# Fitting a minibinder to a gastropod Kazal-like protein

The surface covered by this binder had two main parts. One mixed tyrosines with positively charged arginine and lysine side chains, while the other was a largely hydrophobic helical face of alanine, phenylalanine, leucine and valine. Both belonged to a Kazal-like domain-containing protein from Gastropoda. The 81-residue minibinder laid its first helix across them, with further contacts from its second and third helices and a loop.

Target sequence: MNRLILLGLAFTAVNCQFDGLFSSFYCSRALDKDCNNYSKHEECGQNGITYRNRCEYTQARCQGTQTDIAHYGPCTAGSHTNNTIPGFDGDQAALDFLCVQLSHETCPSTVDQVCASDNVTYQNLCEYEKQKCTHRDLHIQNSGVCA

Starting binder: GEERMKLEEAVRQVLLGMQFMVIDRLEETKDPEERRKILMEYKKELESRLKRVEKVYPEEDVELVKEIMKEAYEDVVRRYQ

Co-folded model of the target and the binder:
């Protein structure tokens, strides 16, 4: 009962913004993980944050953190930069590049439905993303089936 | 110019997701033979995607994508090989 009803939401639904910034397929998988269970492979972000591993960094990016990795290993006094990270205004370019890849991929058969703005229920995020590639105004309305 | 910067950013964003997926698989096993198979599959997938990129993008953009894919692959290999 604890997984779905007490909160009344899916974790993926809470992160609606990653649909517009990054491939929602990868972010939904990353946000479900406990990154403390991953091996410690520290990386220093250009924002001065030491990430325990790529799992932590990926989660931060999926939640809106706009930083690149400055170097492998923890941040030191000389590691920080003042550079603004370009490229998060590039959602359309990221989608264009992803769509070049997706046209050939068979989506998994996993059922994890989403309702899109065209009032179609897609079997999973992969099927939705393939449709978004030819319908760029498409966006997710809610997790689960359409009403 | 500005379109080239957008492409580089887009490629790095997509590869971040792919890197996470392969690292997640690598973290599920400590068996060196299984890890070698996972890294091999990752390399083959990058090569396959590059071939599709070659069909759509001009040569200079293909070279950029190739460089970033090489960096992404080598980063994973250094940590998990």
């Amino acid at each position: 009962m604890n997984r779905l009803i007490l909160l009344g939401l899916a974790f993926t639904a809470v992160n609606c913004q990653f649909d517009g910034l990054f491939s929602s397929f990868y972010c939904s998988r990353a946000l479900d993980k406990d990154c403390n269970n991953y091996s410690k492979h520290e990386e220093c972000g250009q924002n001065g944050i030491t990430y325990r591993n790529r799992c932590e960094y990926t989660q931060a990016r999926c939640q809106g953190t706009q930083t690149d990795i400055a170097h492998y290993g923890p941040c030191t006094a000389g590691s920080h930069t003042n550079n603004t990270i370009p490229g998060f205004d590039g959602d359309q370019a990221a989608l264009d590049f992803l769509c070049v890849q997706l046209s050939h991929e068979t989506c998994p058969s996993t059922v994890d439905q989403v309702c899109a703005s065209d009032n179609v229920t897609y079997q999973n995020l992969c099927e939705y993303e393939k449709q978004k590639c030819t319908h760029r105004d498409l966006h997710i309305q809610n997790s689960g089936v359409c009403a | 110019g500005e379109e080239r910067m957008k492409l580089e950013e887009a490629v790095r964003q997509v590869l971040l997701g792919m890197q996470f997926m392969v690292i997640d698989r690598l973290e599920e096993t400590k068996d060196p033979e299984e890890r070698r198979k996972i890294l091999m599959e990752y390399k083959k997938e990058l090569e396959s995607r590059l071939k599709r990129v070659e069909k759509v993008y001009p040569e200079e953009d293909v070279e950029l994508v190739k460089e970033i894919m090489k960096e992404a692959y080598e980063d994973v290999v250094r940590r998990y090989q």

All structures and outcomes here were computed rather than measured, with each design judged at its predicted interface. Every variant made one replacement in the template, meaning the best design up to that point.

## 1. R49Y

In the prediction, R49Y seemed to hurt binding badly. R49, on the binder's second helix, had rested against target Q101 and formed a salt bridge with target E105. With tyrosine there, the binder could not be placed reliably on the target. A rigid, neutral ring cannot reproduce arginine's flexible reach toward a carboxylate, which may explain the loss. The starting design remained the template.

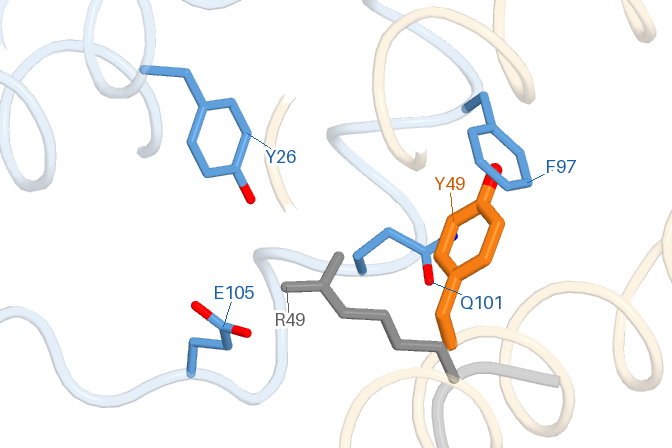
R49Y laid onto the earlier pose near target F97, Q101 and E105, with the old side chain gray, the new one orange and target residues blue. Only one of the repeated predictions is pictured each time, with dashes for its possible hydrogen bonds; the discussion ignores those that don't recur across predictions.

## 2. L16D

L16D was expected to raise affinity for the target. On the binder's first helix, leucine had touched target F22, R54, Y57 and R61. Aspartate gave up F22 but formed salt bridges with both arginines and a hydrogen bond to target Y57. In this setting, those polar partnerships apparently outweighed the lost hydrophobic contact and the like charge of nearby target D68. The L16D design became the template.

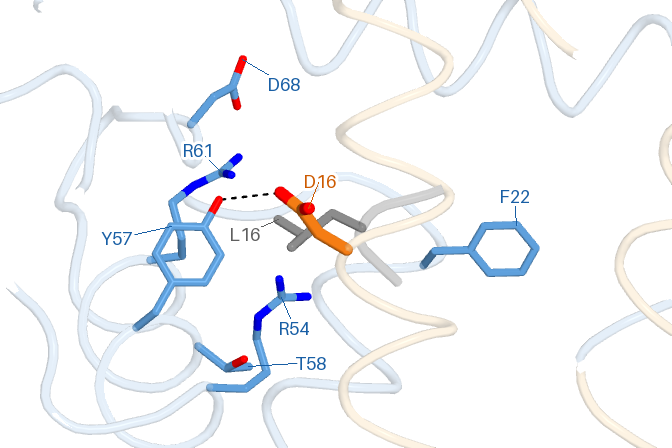
L16D among target F22, R54, Y57, R61 and D68.

## 3. F20A

Put simply, F20A was predicted to make the binder stick far less tightly. Binder F20, on the first helix, had nestled among target A30, Y38, R54, C55 and T58. The alanine variant yielded no trustworthy arrangement of the complex, probably because a methyl group could fill so little of the space the ring had occupied. F20 stayed.

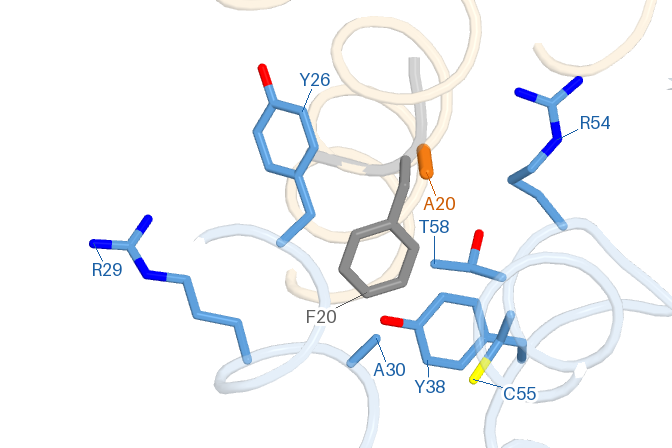
F20A laid onto the earlier pose, surrounded by target A30, Y38, R54, C55 and T58.

## 4. E27D

With E27D applied, modelled binding was greatly reduced. Binder E27, late in the first helix, had leaned on target Y38 and S39, hydrogen bonding to both the side chain and backbone of the serine. The variant had no dependable binding position. Aspartate keeps the charge but is one methylene shorter, so insufficient reach was a plausible cause. The replacement was dropped.

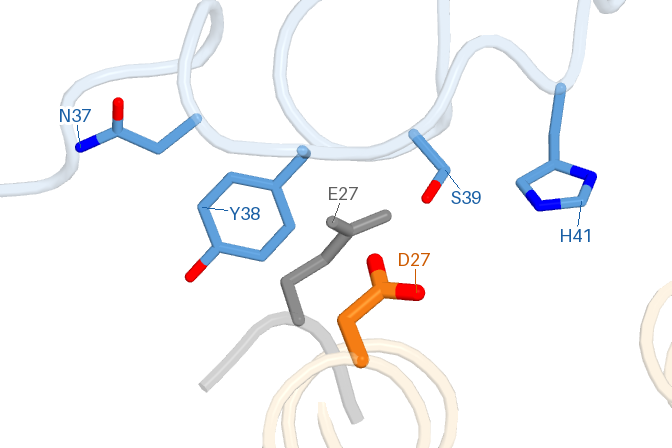
E27D beside target N37, Y38, S39 and H41.

## 5. E27K

E27K in the binder sharply weakened predicted binding. Again, no convincing complex emerged. Lysine has plenty of length, but its positive tip donates hydrogen bonds and cannot accept them from target S39 as glutamate can. Taken together, the two replacements suggested that this site needed both reach and an acceptor. The template kept E27.

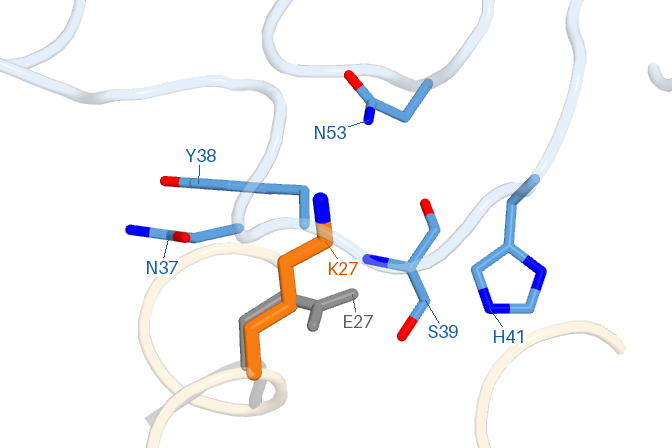
E27K laid onto the earlier pose near target Y38, S39, H41 and N53.

## 6. A10L

In terms of computed binding, A10L was a step backward from the template. Alanine on the binder's first helix had sat against target A93, whereas leucine met target A94 instead. Nearby, binder K6 and E9 both lost touch with target F88. The larger side chain may have disturbed a close fit between the helices, and it was not carried forward.

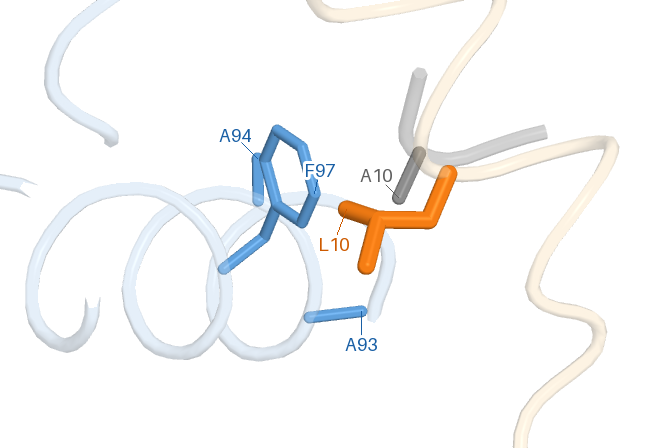
A10L facing target A93, A94 and F97.

## 7. Y57N

Y57N seemed to do serious harm to modelled binding. Binder Y57, in a loop after the second helix, had covered target F97 and V100. Asparagine instead hydrogen bonded to target D96 and the backbone of target A93, while binder R52 lost its salt bridge to target E105. The new hydrogen bonds were apparently poor compensation for a ring lying on hydrophobic surface. The tyrosine was retained.

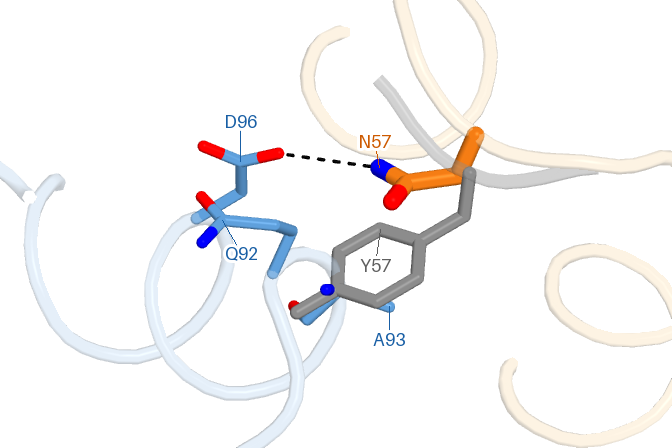
Y57N with the old binder laid onto the new pose, near target Q92, A93 and D96.

## 8. R52P

In silico, R52P lowered the expected affinity. R52, on the binder's second helix, had contacted target Q101 and paired with the charge of target E105. Proline kept only the Q101 contact. It also lacks the backbone NH that helps hold a helix together, so either the missing salt bridge or local strain could have been responsible. The template was unchanged.

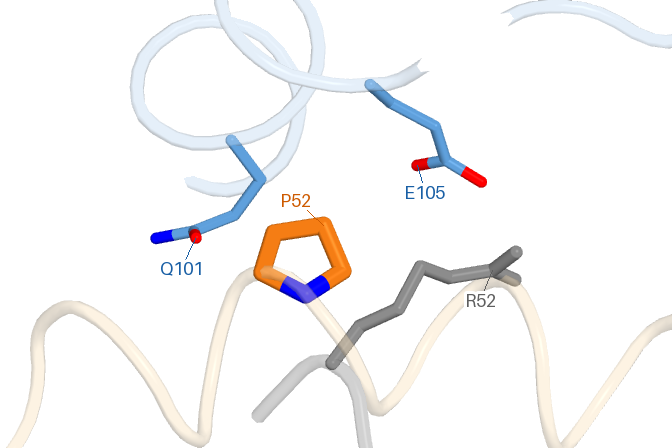
R52P opposite target Q101 and E105.

## 9. V11A

V11A simply made the binder hold on much less tightly in the prediction. At this first-helix position, valine and alanine both touched target F97, although binder K6 lost target F88 and binder Y57 lost target V100. The contacts did not fully explain so large a drop. Alanine may have covered the phenylalanine ring too thinly. V11 stayed.

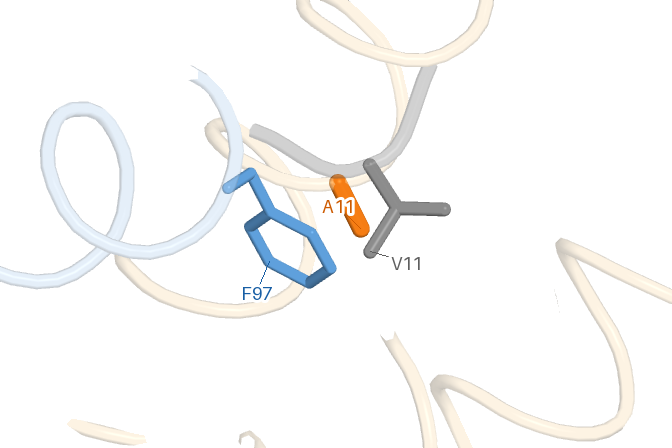
V11A against target F97.

## 10. D24S

With D24S in place, binding was predicted to fall steeply. Binder D24, on the first helix, had made a salt bridge with target K33 and a hydrogen bond to target Y38. The serine variant could not be positioned with confidence. A short, neutral side chain offers lysine no opposite charge and probably could not serve both partners. The replacement was discarded.

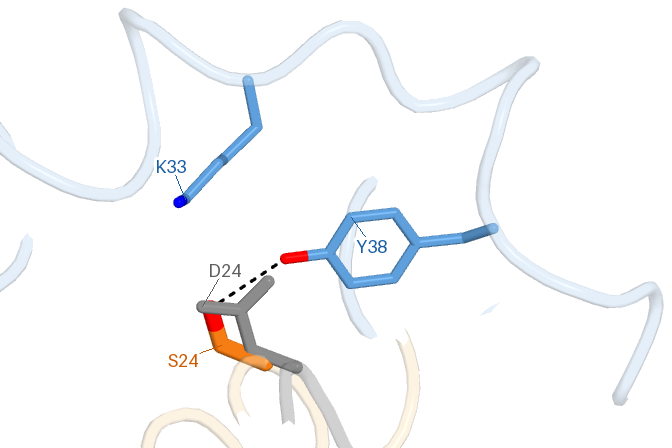
D24S next to target K33 and Y38.

## 11. E9Y

E9Y strengthened the binder's modelled hold on the target. Glutamate on the first helix had touched target F88 while sitting close to the negative charge of target D68. Tyrosine lay against target D68, F88 and G90, and binder M18 picked up a contact with target L21. Relief of repulsion and a broader contact surface may both have contributed. The template now carried E9Y/L16D.

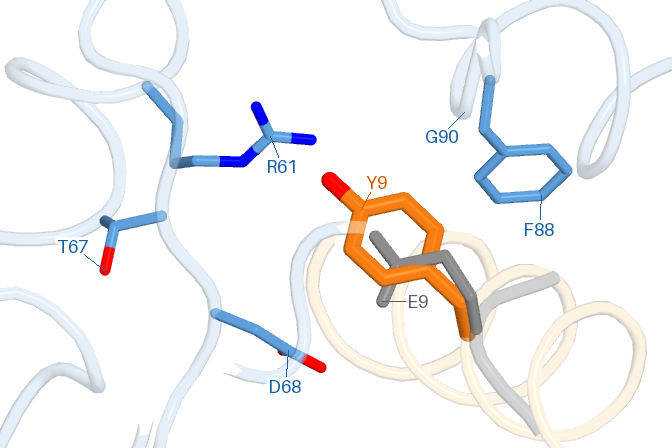
E9Y near target R61, T67, D68, F88 and G90.

## 12. F20M

For predicted binding, F20M was a large step back from the template. The binder's phenylalanine had contacted target R29, A30, Y38, R54, C55 and T58. Methionine kept only Y38 and C55, added target K33, and the binder shifted on the target. As with alanine, hydrophobic character alone seemed insufficient, pointing to a need for the ring's broad, rigid shape. F20 was kept.

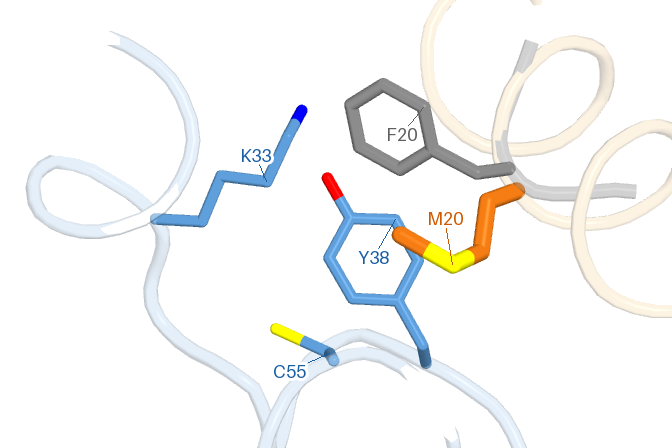
F20M with the old binder laid onto the new pose, beside target K33, Y38 and C55.

## 13. V56T

V56T seemed not to matter for computed binding. Valine on the binder's second helix had touched target V100 and H104, and threonine retained V100. The two side chains have similar branched shapes, which probably made a hydroxyl tolerable in place of a methyl group. With no clear gain, the template kept valine.

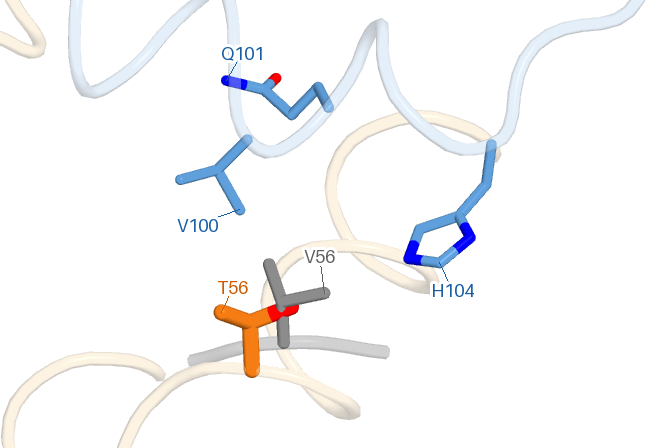
V56T alongside target V100, Q101 and H104.

## 14. R79Q

R79Q was expected to lower affinity substantially. R79, on the binder's third helix, had lain against target H41 and Y72 and formed a salt bridge with target E43. Glutamine left the binder without a reliable placement. Being shorter and uncharged, it presumably could not replace arginine's combination of charge pairing and contact with aromatic rings. R79 remained.

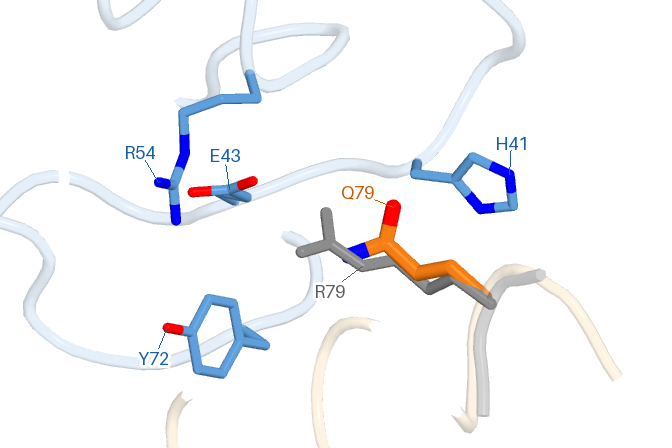
R79Q laid onto the earlier pose near target H41, E43, R54 and Y72.

## 15. Q13W

Put simply, Q13W was predicted to make the binder stick more tightly. Glutamine on the first helix had offered a hydrogen bond to target R61. Tryptophan spread across target R61, Q66, T67, F88 and G90, with a backbone hydrogen bond to R61 and a hydrogen bond to target D91. The indole likely suited this patch because it combines a wide face with an NH donor. The template became E9Y/Q13W/L16D.

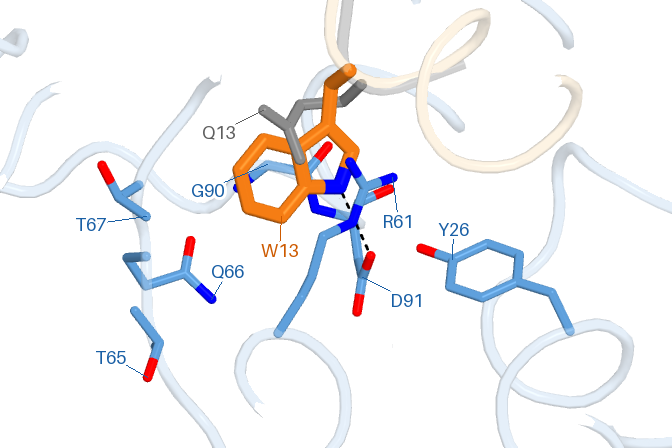
Q13W among target R61, Q66, T67, G90 and D91.

## 16. D16L

With D16L applied, predicted binding was about maintained. Restoring the binder's original leucine preserved contact with target Y57 and removed both the salt bridge to target R54 and the like-charge encounter with target D68. Binder D75 paired with R54 instead, perhaps compensating. Aspartate's earlier advantage thus appeared to depend on its surroundings: in this template it already lacked its bridge to target R61. D16 stayed, since leucine brought no clear benefit.

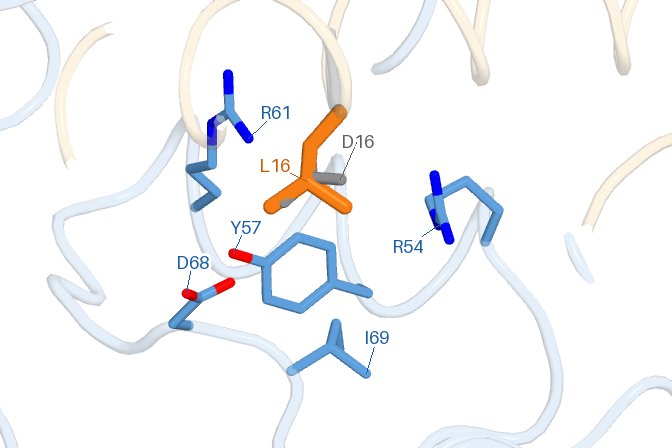
D16L near target R54, Y57, R61, D68 and I69.

## 17. M18L

M18L left modelled binding essentially as it was. Methionine on the binder's first helix had touched target L21, while leucine found no consistent partner. Binder R52 also lost a hydrogen bond to target Q17. Neither contact appeared to contribute much, and the template kept M18.

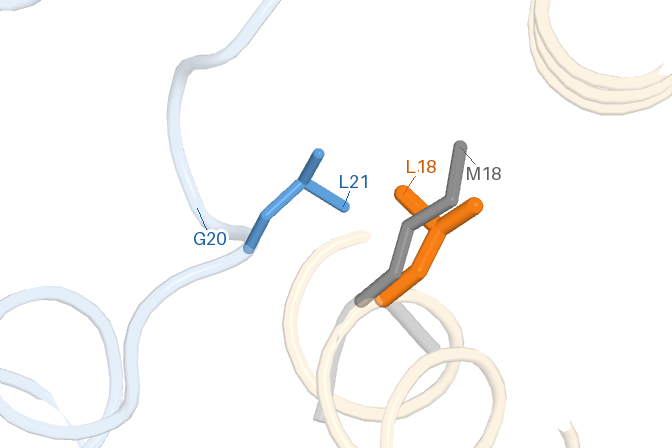
M18L beside target G20 and L21.

## The best design

The best design carried E9Y/Q13W/L16D, all on one face of the first helix. It was predicted to bind far better than the starting binder, and its interface was modelled with confidence.

Final binder: GEERMKLEYAVRWVLDGMQFMVIDRLEETKDPEERRKILMEYKKELESRLKRVEKVYPEEDVELVKEIMKEAYEDVVRRYQ

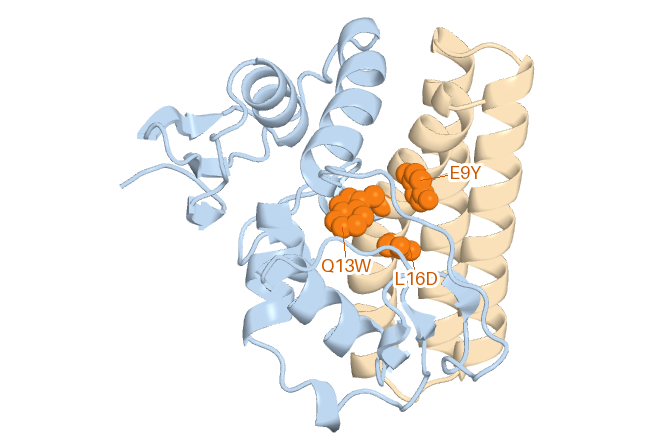
The final complex, with the target pale blue, the binder pale orange and the E9Y/Q13W/L16D side chains as orange spheres.

## What this target wants from a binder

The predictions favored an interface carried mainly by the binder's first helix. It worked best with phenylalanine at position 20 against target Y38 and C55, aspartate at 24 for target K33 and Y38, and the full length of glutamate at 27 for target S39. Aromatic side chains at binder positions 9 and 13 suited the region around target F88. Position 16 was more permissive, with aspartate preferred at first and leucine comparable once those aromatics were present.

Against the target's hydrophobic helix, the models favored a small alanine at binder position 10, valine at 11 and tyrosine at 57. They also preferred the binder's arginines at 49, 52 and 79 to the single alternative tried at each. R79 paired with target E43, but R49 and R52 moved from target E105 toward Q17 and F18 as the design changed, leaving their exact roles less certain.

Conservative replacements at binder positions 18 and 56 were tolerated. The predictions argued against shrinking the main hydrophobic side chains or trading their rings away, crowding position 10, putting proline in the second helix, and shortening, neutralizing or reversing the charged side chains that reached target K33, S39 and E43.